# Nanobody variants against a TIGR00725 family protein

A glutamate on one helix of the target, a TIGR00725 family protein, sat in the middle of the modeled site, surrounded by side chains of a 116-residue nanobody (VHH). All structures here are computed models, and the binding outcomes are predictions drawn from them, not measurements.

Target sequence: MKSSGWSVERPLRIAVVGSSEATPQEEAWAYTVGRRLAEAGAVVICGGRGGVMEAVCRGAVEAGGLTVGILPGSDPAEANPYVRLPLPTGLGEARNALVVRAAEAVIAIGGEFGTLSEIALALKWGIPVIGLGTWTLHRPGITVPMETVSSPEEAVARALARARARHAPAS

Starting binder sequence: QVQLVESGGGLVRTGGSLRLSCAASGSISDIYLMKWYRQAPGLQREWIATISSRYPPSYASSVEGRFTGSRENEETVYLYLNNLEPEDTAVYYCEVLHIRTWESYWGQGTQVTVSS

Folding the sequences together gives this model.
């Protein structure tokens, strides 16, 4: 007997944001995050450029994962070589909102004000944010719901746990 | 098109070792990733190792420290399986992935059985 609705099982979508010019430590972290996300069957979402974005894509591809690059320009060839699915937008920096919106959780690795803006969008939209070697945020009287971790393995475990909680069946 | 043949599987006791090989029908250039996967009965296929010409080999956390991959030449890679456990029982597959076209080629697999 066929059900009246189609059951669709979708992989978790995890955005990874960070500087296009990563330090060696940030590259190593991003590579491990990408590998661990792919091992867990998650899809990596990123801006498709260099630095943290390239390192996370390499780790994911090496572990058999899918990498999606939401690109600022119109030419898919501008993606780093480890983006399996390049998505041009032509929106320049405005595409950062799409990177965040596509994700069920965000891992932020290092980075400067571009990364900070993506963190802020995720927080505004209630998308879980896990920070690794990145901004910490304070405003008196406000609890900022950003988690800070000290290892890429913990970043992945936390991001996946938060993303899975969003898929919990309604009770 | 690339044809792949895995070999070296067999029956081995817990704590034992095996060497798997993957032989390609032609030279595998540096834009290919040569990967090892395994699939245990009733489970999903699991990535276990990647051998690249540009980077050191990488390993799944479940096998890191026990399995070692190496490239013999442009047609052949090995996977050394050490300190085998019953949970390592699976069919082991080799994949060649072209990172520019995303075409992938698979062998038929080689069975590894680890007895208690």
């Amino acid at each position: 007997m066929k059900s009246s609705g189609w059951s669709v099982e979708r992989p978790l979508r995890i955005a990874v944001v960070g500087s296009s010019e990563a330090t060696p430590q940030e590259e190593a972290w991003a590579y491990t995050v990408g590998r661990r996300l792919a091992e867990a069957g998650a899809v990596v979402i990123c801006g498709g450029r260099g630095g943290v974005m390239e390192a996370v894509c390499r780790g994911a591809v090496e572990a058999g994962g899918l990498t999606v690059g939401i690109l600022p320009g119109s030419d898919p060839a501008e993606a780093n070589p480890y983006v399996r699915l390049p998505l041009p937008t032509g929106l320049g920096e405005a595409r950062n909102a799409l990177v965040v919106r596509a994700a069920e959780a965000v891992i932020a690795i290092g980075g400067e004000f571009g990364t900070l803006s993506e963190i802020a969008l995720a927080l505004k939209w209630g998308i879980p944010v896990i920070g690794l070697g990145t901004w910490t945020l304070h405003r008196p009287g406000i609890t900022v719901p950003m988690e800070t971790v000290s290892s890429p393995e913990e970043a992945v475990a936390r991001a996946l746990a938060r993303a899975r909680a969003r898929h919990a069946p309604a009770s | 098109q690339v044809q792949l043949v895995e070999s070296g599987g067999g029956l081995v006791r817990t704590g034992g070792s095996l060497r798997l090989s993957c032989a390609a029908s032609g030279s595998i250039s540096d834009i290919y990733l040569m990967k090892w996967y395994r699939q245990a009965p009733g489970l999903q296929r699991e990535w276990i190792a990647t051998i690249s010409s540009r980077y050191p080999p990488s390993y799944a956390s479940s096998v890191e420290g026990r399995f070692t991959g190496s490239r013999e030449n442009e047609e052949t890679v090995y996977l050394y399986l050490n300190n085998l456990e019953p949970e390592d029982t699976a069919v082991y597959y080799c994949e060649v992935l072209h990172i520019r076209t995303w075409e992938s080629y698979w062998g038929q697999g080689t069975q590894v059985t680890v007895s208690s």

Numbering is sequential along each chain and follows no antibody scheme. The glutamate was target E62, contacted at the start by binder L33, K35, W47, T50 and S58. The site also included target Y31, R35, E39, R58, V61 and A63 in helices, and Y82 and R84 in a loop. Every swap was made in the binder, on the best design so far, called the template.

1. L33S+Y59F was predicted to bind much more weakly than the template, here the starting design. Binder L33 in CDR1 had packed on target E62, and binder Y59 in CDR2 had hydrogen-bonded to target R35 through its backbone. The variant had no reliable pose. Serine offers little packing surface, while phenylalanine keeps the backbone groups, so L33S was the likelier cause, though neither swap was tested alone.

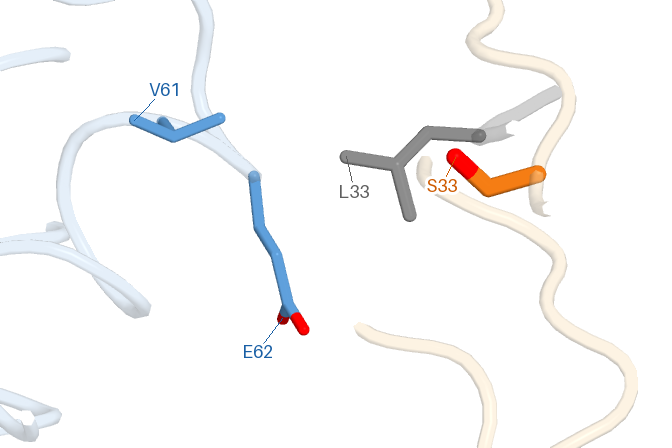
L33S overlaid on the template's pose near target V61 and E62, with the old side chain gray, the new one orange and target residues blue. These views use one predicted model apiece and draw its polar contacts as dashes; some don't hold up in repeat predictions, and the text doesn't count them.

2. S58A+Y59P left the binder about equally good in the prediction. Binder S58 in CDR2 had hydrogen-bonded to target Y31 and E62, which alanine only grazed. Proline kept the backbone bond to target R35, presumably through its carbonyl, and binder S61 gained a hydrogen bond to target E39. Either the serine hydroxyl mattered little or the other changes offset its loss. The template was kept.

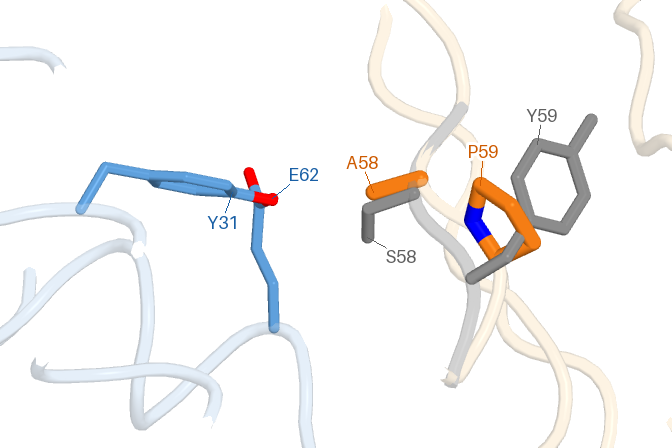
S58A+Y59P with target Y31 and E62.

3. The model suggested that Y55F+W102I left affinity far lower than before. Binder Y55 in CDR2 had packed on target R58, and binder W102 in CDR3 had lain against target V61, Y82 and R84. With a hydroxyl gone from one and a broad ring from the other, the binder could not be placed with confidence. Either swap could have been responsible.

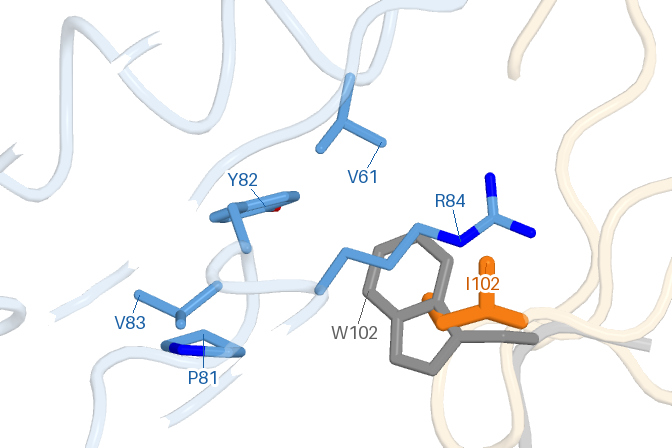
W102I overlaid on the template's pose, with target V61, P81, Y82, V83 and R84.

4. With R54H swapped in, the binder was expected to bind much like the template. Neither arginine nor histidine at this CDR2 position made a lasting contact with the target, which probably explains the indifference to size and charge. The hydrogen bond from binder S61 to target E39 appeared again, without evident benefit. The swap was not carried forward.

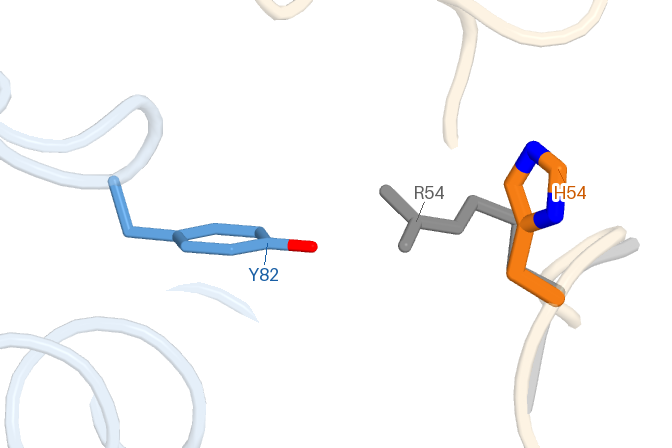
R54H with target Y82.

5. For W102M, predicted affinity fell sharply from the template. The variant had no dependable pose, and this time the loss could be assigned to position 102 alone. Methionine is hydrophobic but narrow and flexible, and it probably could not cover target V61, Y82 and R84 as the flat, rigid indole of tryptophan had.

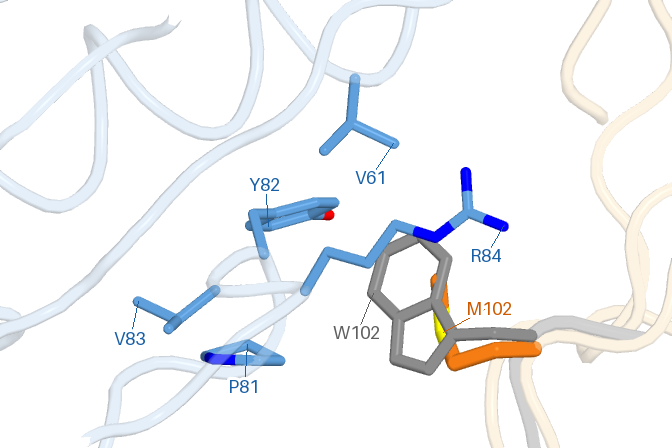
W102M overlaid on the template's pose, with target V61, P81, Y82, V83 and R84.

6. S58T+I99V+W102F left a much weaker binder in the model. Threonine added a methyl where binder S58 had bonded to target Y31 and E62, valine shortened the CDR3 side chain that had packed on target Y82, and phenylalanine shrank the ring at 102. No convincing complex emerged. The result fitted a need for tryptophan, but the other swaps may have contributed.

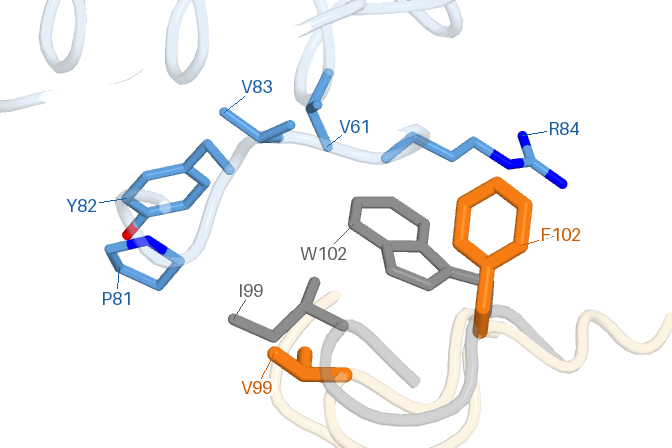
W102F+I99V overlaid on the template's pose, with target V61, P81, Y82, V83 and R84.

7. The model put affinity with T50N far lower than before. Binder T50 in CDR2 had both packed on target E62 and hydrogen-bonded to its backbone, and with asparagine the pose became uncertain. An amide can form hydrogen bonds too, but it reaches farther and lacks threonine's methyl, so this spot seemed to need a close geometric fit as well as polarity.

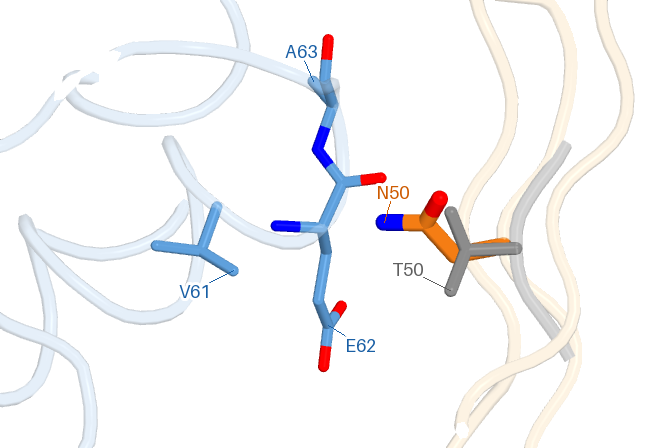
T50N overlaid on the template's pose, with target V61, E62 and A63.

8. With Y55F swapped in alone, the binder ended up much weaker in the prediction, with no trustworthy pose. Binder Y55 had packed on target R58, as aromatic rings often do on arginine. Phenylalanine keeps that ring, and the missing hydroxyl had shown no hydrogen bond to the target, so the contacts did not explain the loss.

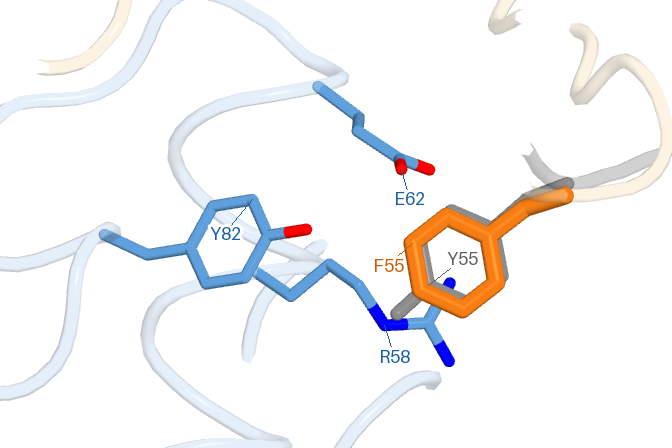
Y55F with target R58, E62 and Y82.

9. For Y59N, predicted affinity improved over the template. Asparagine kept the backbone hydrogen bond to target R35, and binder S61 gained its bond to target E39. That bond had also appeared in variants 2 and 4 without helping, so the reason for the gain was unclear. Position 59 evidently did not need a large aromatic side chain, and this variant became the template.

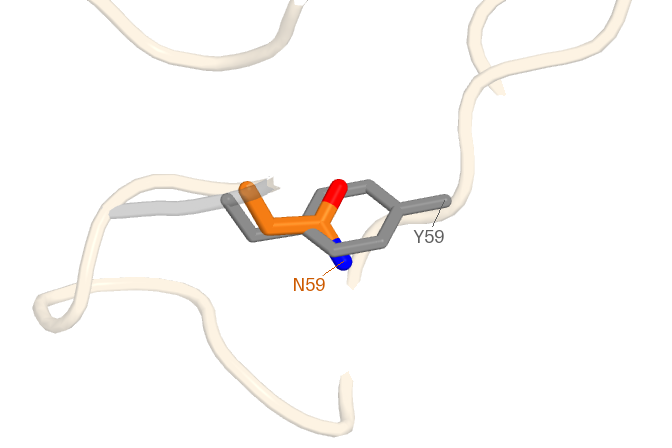
Y59N, with no target residue close enough to be drawn.

10. L33F+S58G left the binder far weaker by prediction, and its placement was unresolved. In the new template, binder L33 only brushed target V61 and E62, while binder S58 still bonded to target Y31 and E62. Phenylalanine may have crowded the helix, or glycine may have loosened CDR2 while giving up those bonds. The pair did not distinguish these explanations.

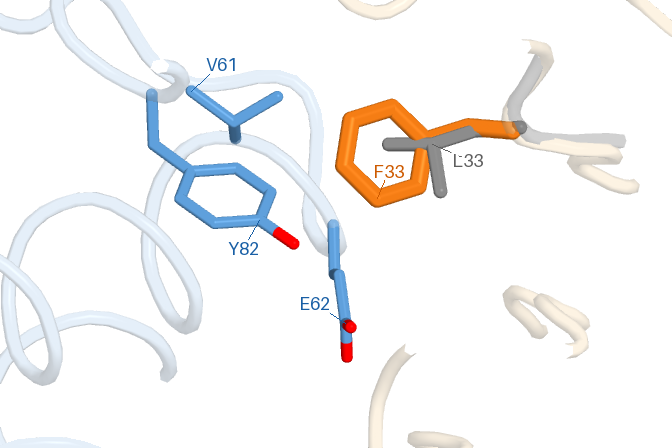
L33F overlaid on the template's pose, with target V61, E62 and Y82.

11. The model suggested that K35R+I99L left affinity higher than before. At binder position 35 in CDR1, arginine kept lysine's hydrogen bond to the backbone of target V61 but not its packing on target E62. Binder I99 had only skimmed target P81 and Y82 in this template, whereas leucine packed on Y82. Its different branching may have fitted the ring better, though the credit could not be divided. Both swaps entered the template.

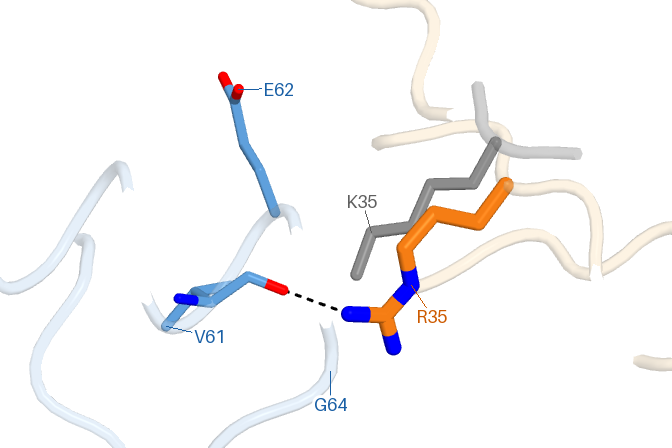
K35R with target V61, E62 and G64.

12. With R35K+Y55K+N59Y swapped in, the binder was expected to be much weaker, and no reliable pose was found. Binder positions 35 and 59, which bonded to target V61 and R35 respectively, returned to their starting residues, undoing swaps from the earlier gains. Y55K also replaced the ring on target R58 with a like charge, a plausible source of repulsion that was not tested separately.

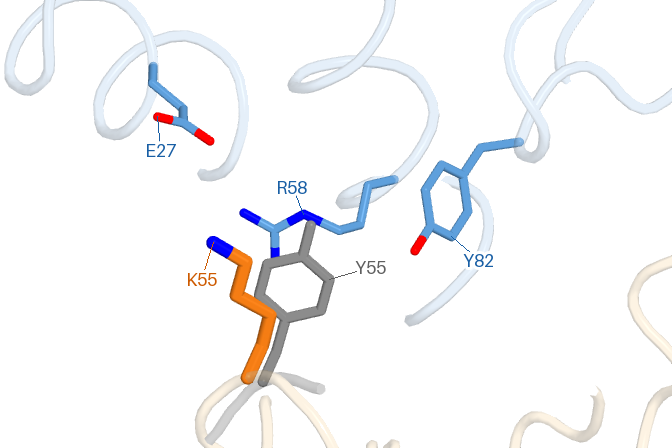
Y55K overlaid on the template's pose, with target E27, R58 and Y82.

13. For R35H+T50R+L99E, predicted affinity dropped steeply, and the model settled on no clear complex. Histidine may have been too short to reach the backbone of target V61 as binder R35 had. Arginine put a long side chain where binder T50 had fitted against target E62, and glutamate put a charge where binder L99 had packed on target Y82. Any of these could have disrupted the interface.

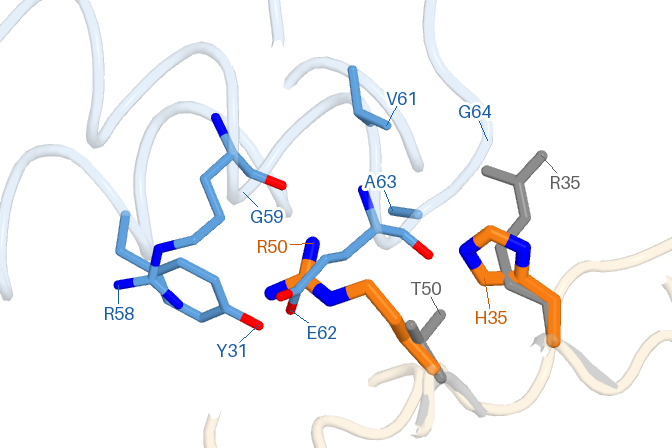
T50R+R35H overlaid on the template's pose, with target Y31, R58, G59, V61, E62, A63 and G64.

14. W102Y left a much weaker binder in the model, with a shifted pose. Binder W102 had packed on target V61, Y82, V83 and R84. Tyrosine kept only the packing on R84 and added a hydrogen bond to the backbone of target P81, while binder S61 lost a bond to target R35. The new polar contact apparently could not replace the broad coverage of the indole.

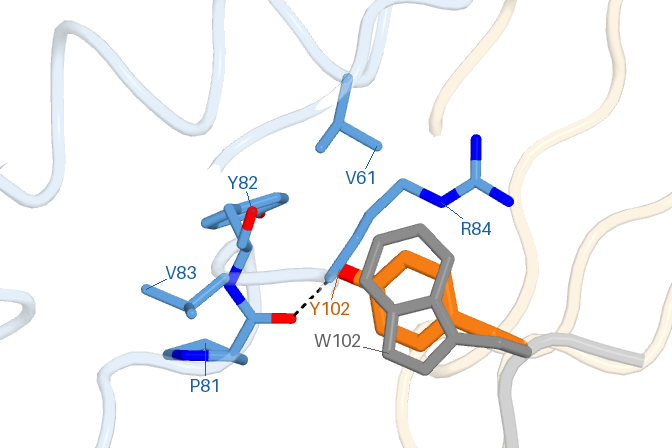
W102Y with target V61, P81, Y82, V83 and R84.

15. The model placed affinity with S29N+Y55F higher than before. Binder position 29 in CDR1 had no persistent target contact with either residue. Phenylalanine packed on target R58 as tyrosine had, and binder S61 lost its bond to target R35, so the contacts gave no reason for the gain. Since Y55F alone had been strongly unfavorable in variant 8, its effect seemed to depend on S29N or on the swaps adopted since. Both swaps were carried forward.

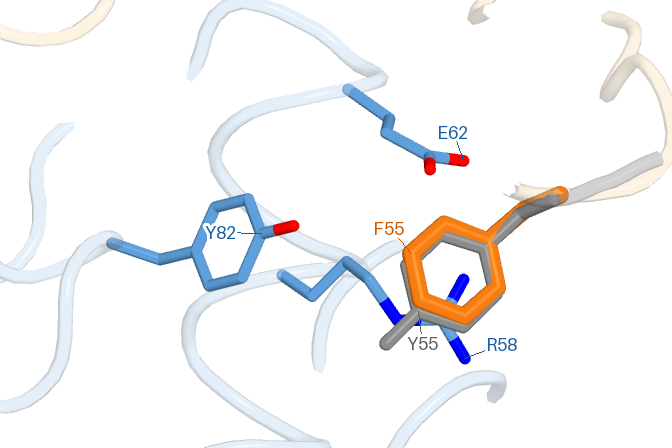
Y55F with target R58, E62 and Y82.

16. With R35Y+N59Y swapped in, the binder ended up far weaker by prediction and lacked a credible pose. Binder R35 had donated a hydrogen bond to the backbone of target V61, which a rigid, neutral ring might not reproduce. N59Y, where the binder's backbone met target R35, also reversed the favorable swap of variant 9, so both may have contributed.

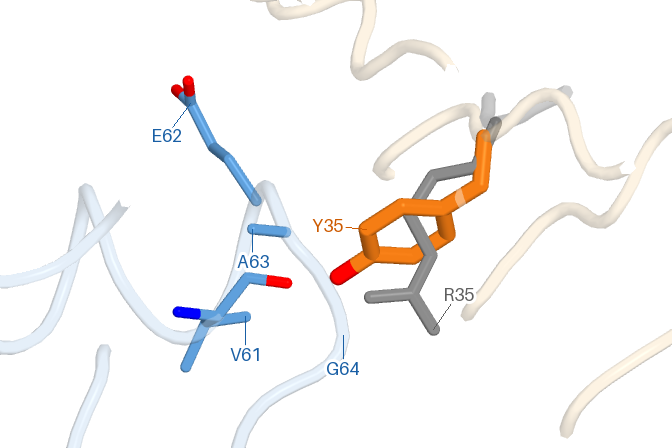
R35Y overlaid on the template's pose, with target V61, E62, A63 and G64.

17. For R35P+L97S+L99F, predicted affinity was greatly diminished, and the binder could not be positioned reliably. Proline removed the side chain that bonded to target V61 and may have distorted the binder's strand. In CDR3, binder L97 had lightly touched target V61, and binder L99 had lightly touched target V61, P81 and Y82. Making one polar and the other bulkier may have added to the loss.

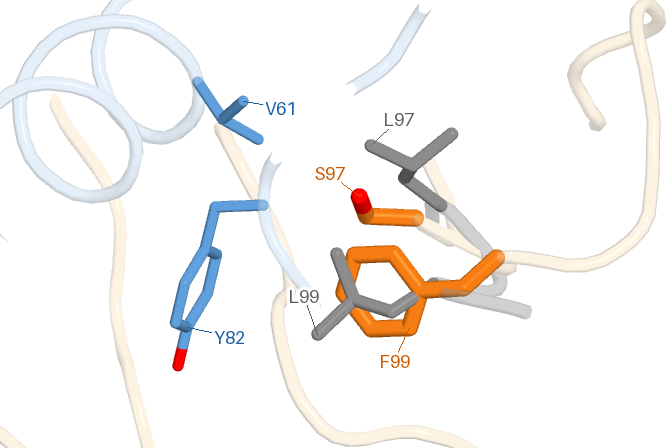
L99F+L97S overlaid on the template's pose, with target V61 and Y82.

18. I31D+M34F+N59T left the binder stronger in the prediction. Binder positions 31 and 34 in CDR1 made no sustained target contact before or after. Threonine kept the backbone bond to target R35, and binder L33 stopped packing on target E62. An effect on CDR1 shape was possible, but the contacts neither explained the gain nor singled out a swap. All three were kept.

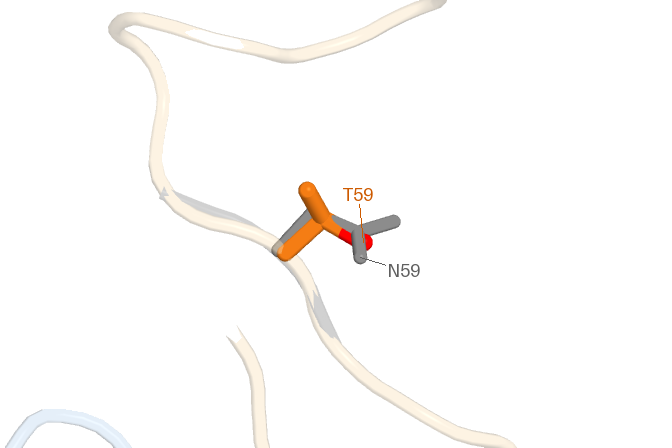
N59T, with no target residue close enough to be drawn.

Variant 18 was the best design overall, with a confidently modeled interface and predicted binding far stronger than at the start. It carried S29N+I31D+M34F+K35R+Y55F+Y59T+I99L.

Final binder sequence: QVQLVESGGGLVRTGGSLRLSCAASGSINDDYLFRWYRQAPGLQREWIATISSRFPPSTASSVEGRFTGSRENEETVYLYLNNLEPEDTAVYYCEVLHLRTWESYWGQGTQVTVSS

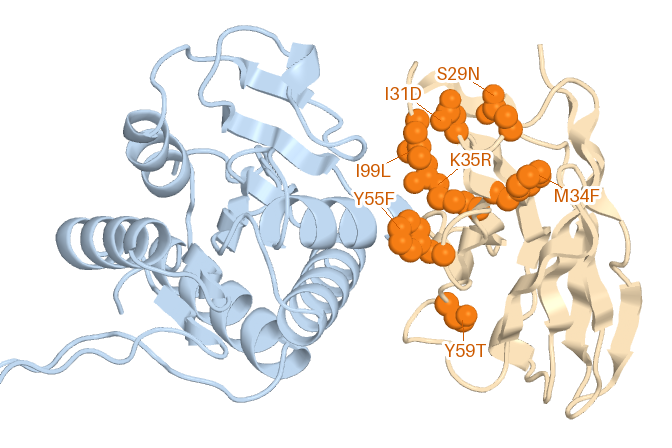
The whole final complex, with the target pale blue, the binder pale orange and side chains that differ from the start as orange spheres.

The predictions favored a binder that held the helix around target E62 and covered the neighboring loop. The clearest preferences were for tryptophan at binder 102, spread over target V61, Y82, V83 and R84, and for threonine at binder 50, fitted against target E62. The best design also had a long, basic hydrogen-bond donor at binder 35 for the backbone of target V61, leucine at 99 on target Y82, and an aromatic ring at 55 on target R58, where the choice of ring depended on context. At binder 59, which bonded through its backbone, small polar side chains were favored over tyrosine.

Other final contacts came from binder S58, bonded to target E62, and from two framework residues that were never varied. Binder W47 packed on target R35, E39, E62 and A63 and bonded to the backbone of E62, while binder S61 bonded to target R36 and E39.

The predictions argued most directly against smaller side chains at binder 102 and asparagine at 50. They also disfavored histidine, tyrosine or proline at 35, lysine at 55, glutamate or phenylalanine at 99, and serine or phenylalanine at 33, although each of these appeared only alongside other swaps.